Target, the tellurite resistance protein TerB from Alphaproteobacteria (possibly a single domain of it): MSVTAQDALIHLMIIAASADMHVTETEIGRIDGLVSRLPVFEGYDRSRLTSVANGAVDLVNANGLEGALEQLLRSIPERLHDTAYALAVEVTAVDLLLEQEELRFLELLRDHLDLDRLVTAAIERAARARLRRVQ

Starting design, a 65-residue minibinder: MSKKEKKLKKVKKLAKKNIKEIEKFAEKVSKKDGDSESLLALYNYAKALMKKFYAEKIKEIEEED

This is the structural model for those sequences.
């Protein structure tokens, strides 16, 4: 069971990466990099990741995906809901192959976050701008 | 019900492939020098979630009429 905002954000990113049922080294590396570099994870004790991972699987098994999201969002302060969405988008926006499951996940997440539609659209647009390849 | 059976075959084949692939990533990480414990935890978590999502997908298809 997630107990901190940092734990909950990490759970959310891993669920986002797993939503299309194909997890890549690129996606896991991105999550690892975000946890190492972003200010929201400053001071995070990485030795927690094994116990956090085990708790998150139990949470999804007990409550289903939507129930797990509801519990995780209780651990994330409202002022970080746009951060949570940005992280989920960052992890899911790598390639657009087989994106039905990813689009469903982001839609479910938006429904629970209660963010202004303009905010979520801006986050999605910024991610697309940032994640382009030069060729 | 050839359509349903084709969907189940495809999903089960993808599940085997993608879960085996993440197991290979986890094994590769576990053999590297340095601190690989956090990266390994992320792979194991993703693997457990993928297994759960594939099981739910298979059940969903089996229950189609």
């Amino acid at each position: 069971m997630s107990v901190t905002a940092q734990d909950a954000l990490i759970h959310l990113m891993i669920i986002a990466a797993s939503a299309d049922m194909h997890v890549t080294e690129t996606e896991i590396g991105r999550i690892d990099g975000l946890v190492s570099r972003l200010p929201v994870f400053e001071g995070y004790d990485r030795s927690r990741l094994t116990s956090v991972a085990n708790g998150a699987v139990d949470l999804v098994n007990a409550n289903g995906l939507e129930g797990a999201l509801e519990q995780l969002l209780r651990s994330i302060p409202e002022r970080l809901h746009d951060t949570a969405y940005a992280l989920a988008v960052e992890v899911t926006a790598v390639d657009l192959l087989l994106e039905q499951e990813e689009l469903r996940f982001l839609e479910l997440l938006r429904d629970h976050l209660d963010l202004d539609r303009l905010v979520t659209a801006a986050i999605e647009r910024a991610a697309r701008a940032r994640l382009r390849r030069v060729q | 019900m050839s359509k349903k059976e084709k969907k189940l075959k495809k999903v089960k084949k993808l599940a085997k492939k993608n879960i085996k692939e993440i197991e290979k990533f986890a094994e590769k990480v576990s053999k590297k020098d340095g601190d690989s414990e956090s990266l390994l935890a992320l792979y194991n978590y993703a693997k457990a979630l993928m297994k759960k999502f594939y099981a739910e997908k298979i059940k969903e298809i089996e229950e189609e009429d």

The site on TerB was largely helical, with a loop running from M21 to T24. It combined hydrophobic side chains, including I14, I15, V23, I28, V57 and V60, with the charged E25, D32 and R46. The binder's first helix lay along the loop and E25, while its second stretched from target D32 and R46 to M21 and V60.

All structures and outcomes described here were computed, and no affinity was measured. In each round, changes were made to the best design so far, the incumbent, and the variant was compared with it. Every change refers to a binder position.

## Round 1: I22V and M50L

Binder I22, in the first helix, touched target V23, and M50, in the second, touched target M21 and V23. When I22V and M50L were made together, predicted binding went up, and the variant became the incumbent.

V22 still met V23, while L50 kept the methionine's partners and added target S18. Elsewhere, binder Y45 lost a hydrogen bond to target H11. The branched leucine may have fitted the loop more snugly, although neither change was tested alone.

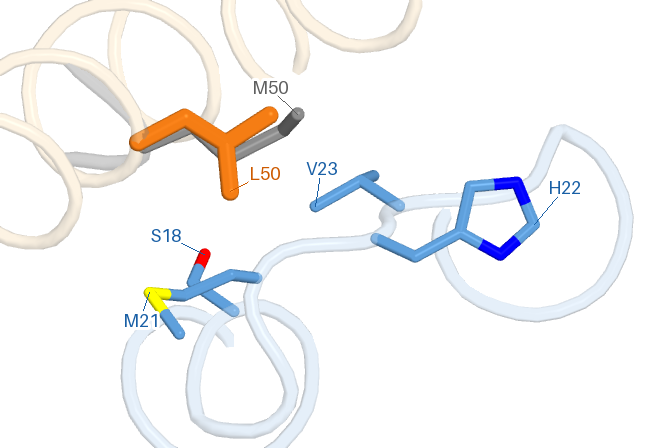
M50L beside target S18, M21, H22 and V23, with the old side chain in gray, the new one in orange and target residues in blue. In every panel, a dashed line is a polar contact in that particular model; the text goes by what most predictions agree on, which may be fewer bonds.

## Round 2: E37D and Y43D

Both changes lay in the second helix, where E37 grazed target T50 and Y43 rested on target I28. The E37D/Y43D variant showed poorer predicted binding and was set aside.

D37 made no lasting contact, and D43 remained against I28. A carboxylate is a poor partner for isoleucine, and target E25 was nearby, so position 43 was the likelier source of the loss.

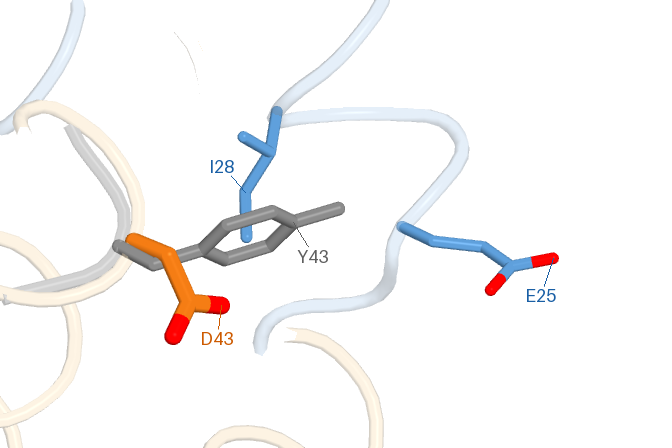
Y43D with target E25 and I28.

## Round 3: A46R and K52E

A46R replaced a small residue touching target V23, and K52E reversed the charge of one lying against target V60. The binder's predicted hold became far looser, and the incumbent stood.

The new arginine hydrogen-bonded to the backbone of target A17 and H22 and formed a salt bridge with target E27, whereas E52 only brushed target V60 and N61. Meanwhile, binder E21 lost its hydrogen bond to target H22, and binder L42 left target I31. Accommodating so large a side chain may have disturbed its neighbours, though K52E could also have contributed.

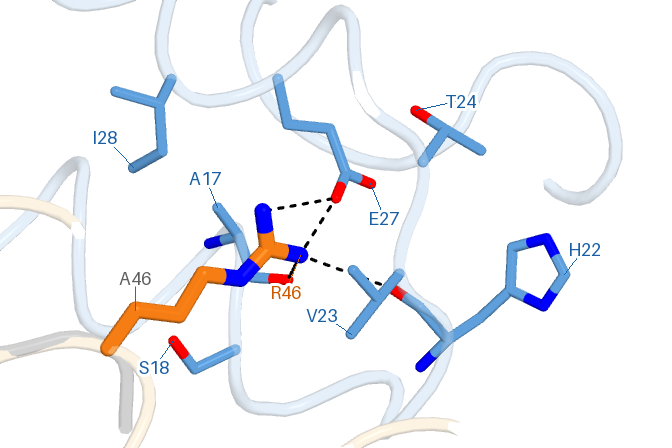
A46R among target A17, S18, H22, V23, T24, E27 and I28.

## Round 4: F25Y and L42A

Binder F25 lay over target T24 and E25, and L42 nestled among target I14, I28, I31 and D32. With F25Y and L42A, computed binding went down, so neither was kept.

Y25 had the same partners as phenylalanine, but A42 scarcely reached I14 and I28. Shortening the leucine probably left a hydrophobic pocket underfilled.

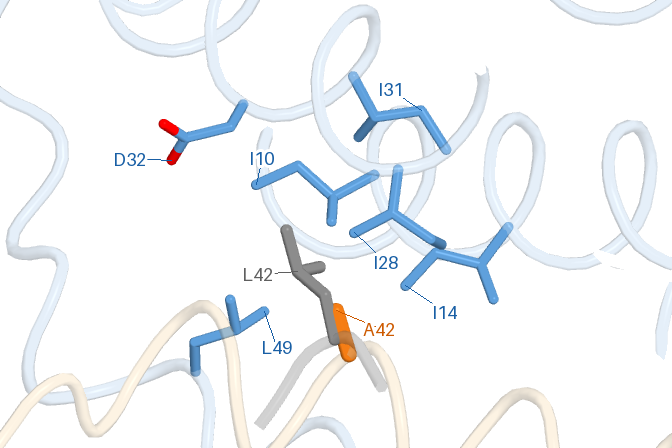
L42A with target I10, I14, I28, I31, D32 and L49.

## Round 5: F25W and L39Q

F25W enlarged the ring over target T24 and E25, and L39Q made the residue against target D32 polar. This variant showed poorer modelled binding and was discarded.

W25 extended to target V23, and Q39 hydrogen-bonded to D32. However, binder V22, S38 and A41 lost touch with target V23, L49 and T50, respectively. The new interactions apparently did not repay the lost packing, but the two changes could not be separated.

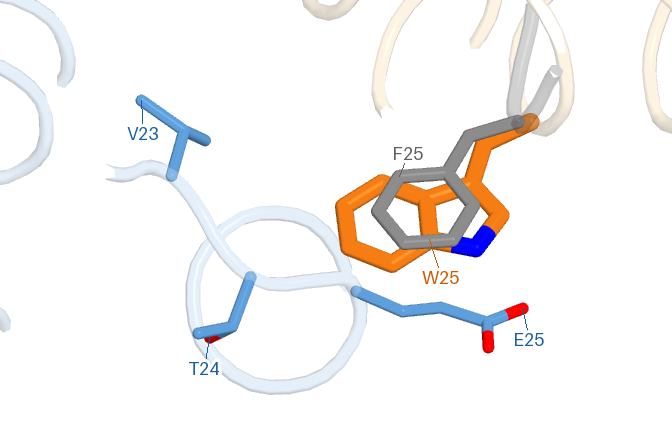
F25W with target V23, T24 and E25.

## Round 6: L39F and Y45V

L39F put a ring beside target D32, while Y45V shortened a side chain spread across target H11, I14, A53, A56 and V57. The predicted effect was a looser hold, leaving the incumbent in place.

F39 added target I28 and G29, V45 retained only I14 and A53, and the hydrogen bond from binder E21 to target H22 disappeared. Either change might have shifted the binder unfavourably.

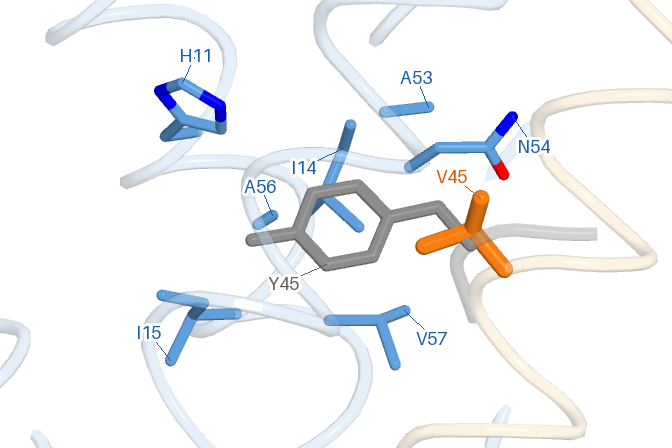
Y45V with target H11, I14, I15, A53, N54, A56 and V57.

## Round 7: A41S and Y43E

Binder A41 sat against target L49 and T50, and Y43 against target I28. When A41S and Y43E were introduced, predicted binding fell sharply, and both were dropped.

The variant could not be placed reliably on the target, so its contacts were unknown. Both changes brought polar groups to largely nonpolar contacts, and the acid at position 43 echoed round 2.

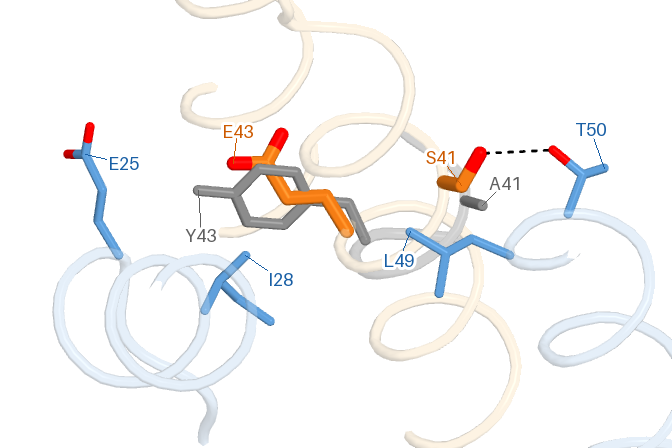
A41S and Y43E with target E25, I28, L49 and T50.

## Round 8: V22M and A46Q

V22M and A46Q lengthened residues that touched target V23 from opposite helices. The variant showed far poorer predicted binding and was not retained.

Again, no trustworthy bound arrangement emerged. Crowding around V23 was a plausible cause, consistent with round 3, although position 46 was never changed alone.

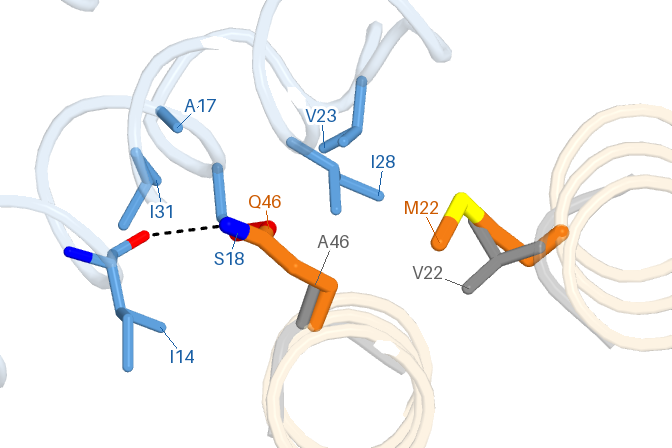
A46Q and V22M with target I14, A17, S18, V23, I28 and I31.

## Round 9: F25L and Y54F

F25L removed the ring over target T24 and E25. Y54F removed the hydroxyl from a second-helix residue that touched target M21 and hydrogen-bonded to its backbone. The modelled hold was neither appreciably tighter nor looser, and the incumbent remained.

L25 touched only E25, and F54 stayed against M21 without the bond. Unless the effects cancelled, neither the ring at 25 nor the hydroxyl at 54 contributed much.

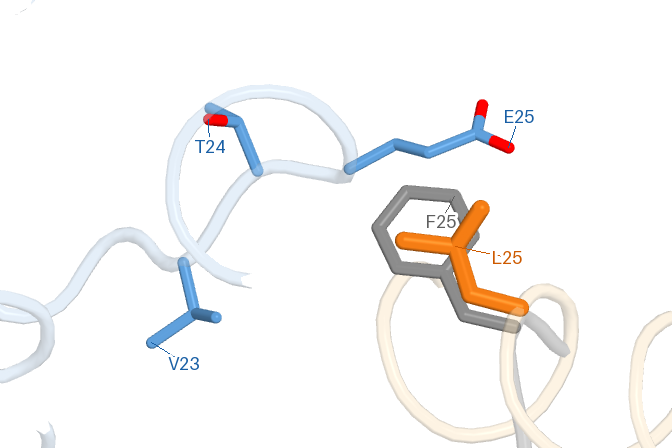
F25L with target V23, T24 and E25.

## Round 10: Y54W

Binder Y54 met both the side chain and the backbone of target M21. With Y54W alone, predicted binding went down, and tyrosine was kept.

W54 preserved both the contact and the hydrogen bond, so these did not explain the loss. The larger indole may simply have fitted less comfortably.

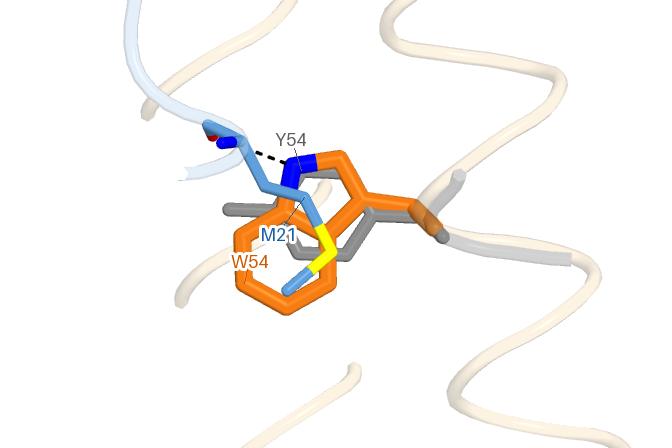
Y54W beside target M21.

## Round 11: Y45G

Y45G removed the whole side chain that covered target H11, I14, A53, A56 and V57. The variant showed better predicted binding and became the incumbent.

G45 only skimmed I14, A53 and V57. Elsewhere, binder S38 gained a hydrogen bond to target D32, Y43 reached target E25, and binder L49 reached target V57, although S38 left target L49 and binder L50 left target S18. Removing the side chain may have let the helix settle better. Valine in round 6 might still have obstructed this, or any benefit might have been masked by L39F.

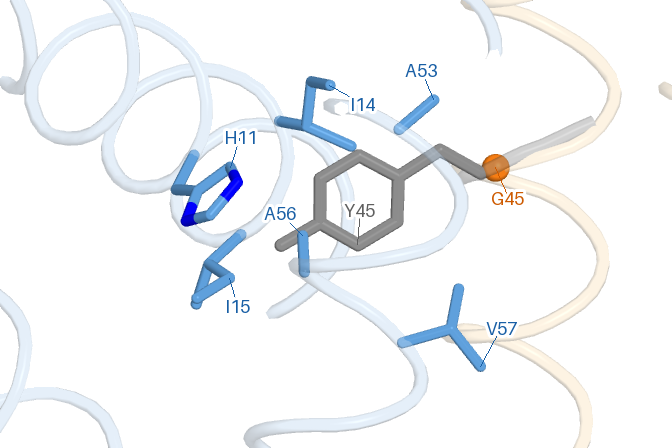
Y45G with target H11, I14, I15, A53, A56 and V57.

## Round 12: Y43K

Y43K placed a positive charge where tyrosine now lay against target E25 and I28. The predicted hold became far looser, and the change was rejected.

K43 touched I28 but formed no salt bridge with E25. Binder L42 also lost I28, and F25 lost target T24. Together with the acidic variants, this suggested that the position needed a broad, uncharged surface, and that neither sign of charge could replace it.

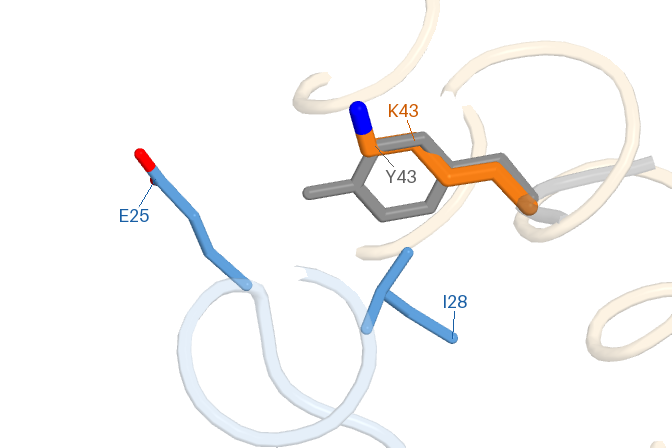
Y43K with target E25 and I28.

## Round 13: F25N

Binder F25 still covered target T24 and E25. When F25N was made, computed binding stayed about level, and the incumbent was retained.

N25 touched only E25, as leucine had. That a small polar residue served about as well implied that the ring was dispensable.

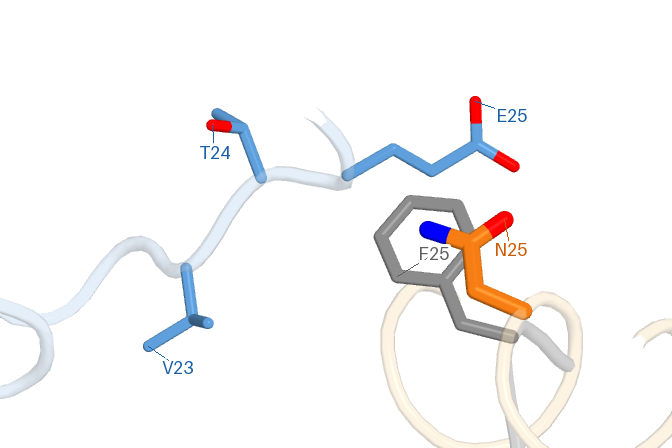
F25N with target V23, T24 and E25.

## Round 14: L39G

L39G removed the side chain that lay against target D32. The variant showed far poorer predicted binding and was set aside.

G39 had no persistent target contact. Leucine may have both braced this end of the interface and stabilised the helix, which glycine tends to weaken. Whether glutamine and phenylalanine had also fitted poorly remained uncertain, since each had come with a second change.

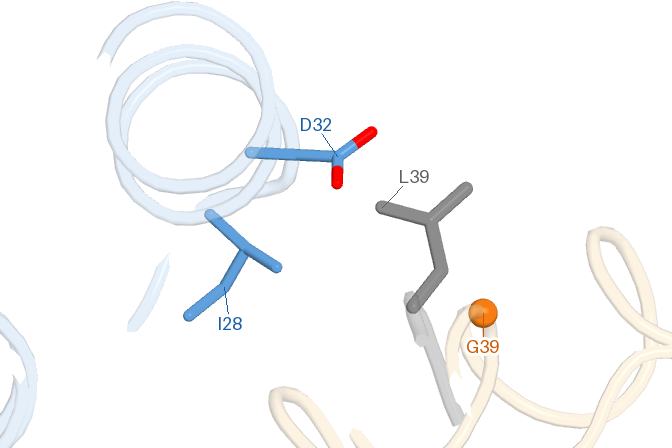
L39G with target I28 and D32.

## Round 15: K52P and F53L

In the second helix, K52 touched target V60 and N61, and F53 spanned target S18, A19, M21, V60 and L65. K52P and F53L together loosened the predicted hold and were not carried forward.

P52 kept the lysine's partners, but L53 reached only S18 and M21. Reduced hydrophobic coverage and helix distortion by proline were both credible explanations.

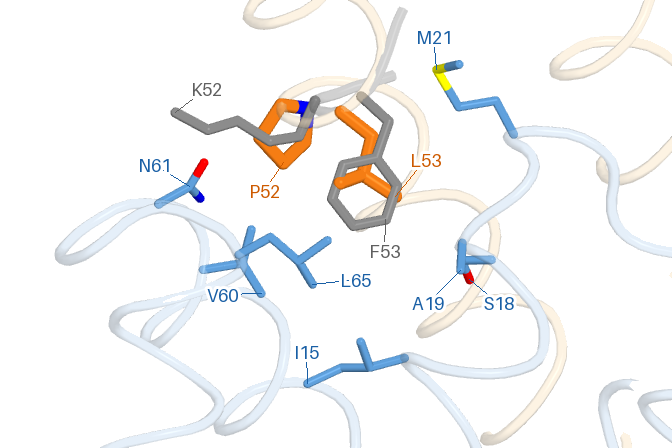
F53L and K52P with target I15, S18, A19, M21, V60, N61 and L65.

## Round 16: A48G and Y54F

Binder A48 touched target V57, and Y54 still touched and hydrogen-bonded to target M21. With A48G and Y54F, predicted binding went up, making this variant the incumbent.

G48 just brushed V57, and F54 lay against M21 without the bond. These contacts did not explain the gain. Since Y54F had appeared in a neutral pair in round 9, a closer approach at position 48 was possible, but the background differed and neither change was isolated.

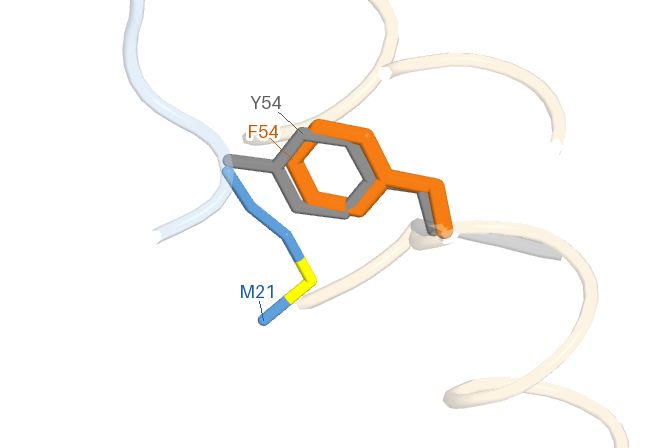
Y54F beside target M21.

## Round 17: L49F

Binder L49 sat among target I14, I15, S18, V57 and V60. The L49F variant showed poorer modelled binding, and leucine was kept.

F49 retained those partners and added target A56, but binder F53 lost target V60. The ring was probably too bulky for the pocket and displaced its neighbour.

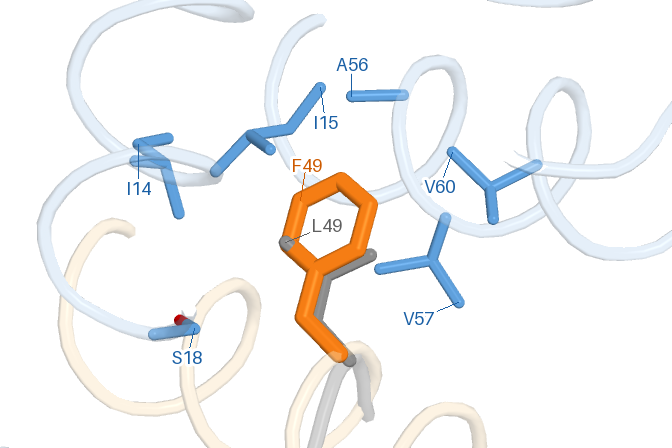
L49F with target I14, I15, S18, A56, V57 and V60.

## The final design

The best design overall came from round 16 and carried I22V, M50L, Y45G, A48G and Y54F. Its interface was modelled with confidence, and its predicted binding was far better than that of the starting design.

Final sequence: MSKKEKKLKKVKKLAKKNIKEVEKFAEKVSKKDGDSESLLALYNGAKGLLKKFFAEKIKEIEEED

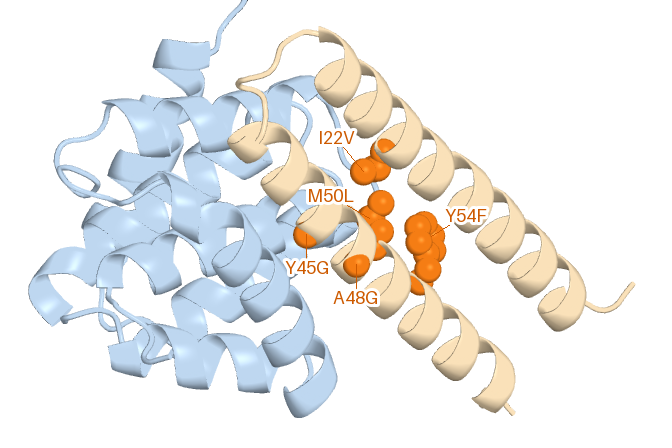
The final complex, with the target in pale blue, the binder in pale orange and side chains that differ from the start as orange spheres.

## What TerB wanted from a binder

The predictions favoured a close-fitting, mainly hydrophobic second helix. Binder L42 filled the pocket at target I14, I28 and I31, binder L49 lay between target I14, I15, V57 and V60, and F53 covered target M21, V60 and L65. Single changes supported leucine at 39, an uncharged ring at 43, leucine over phenylalanine at 49, and glycine over tyrosine at 45.

Paired changes gave weaker support for small residues at binder positions 41, 46 and 48, and for V22 and L50 around target V23. Position 54 accepted phenylalanine or tyrosine, while position 25 tolerated considerable variation. Polar links from binder N18, E21, K28 and S38 to target M21, H22, E25, and D32 and R46, respectively, were present in the final model but were never tested directly.

The predictions disfavoured charge at 43, glycine at 39, oversized rings at 49 and 54, and probably long side chains at 46, alanine at 42, and the pairing of proline at 52 with leucine at 53. Added contacts and hydrogen bonds often accompanied weaker predicted binding, so a side chain's fit with its neighbours appeared to matter more than how much of TerB it touched.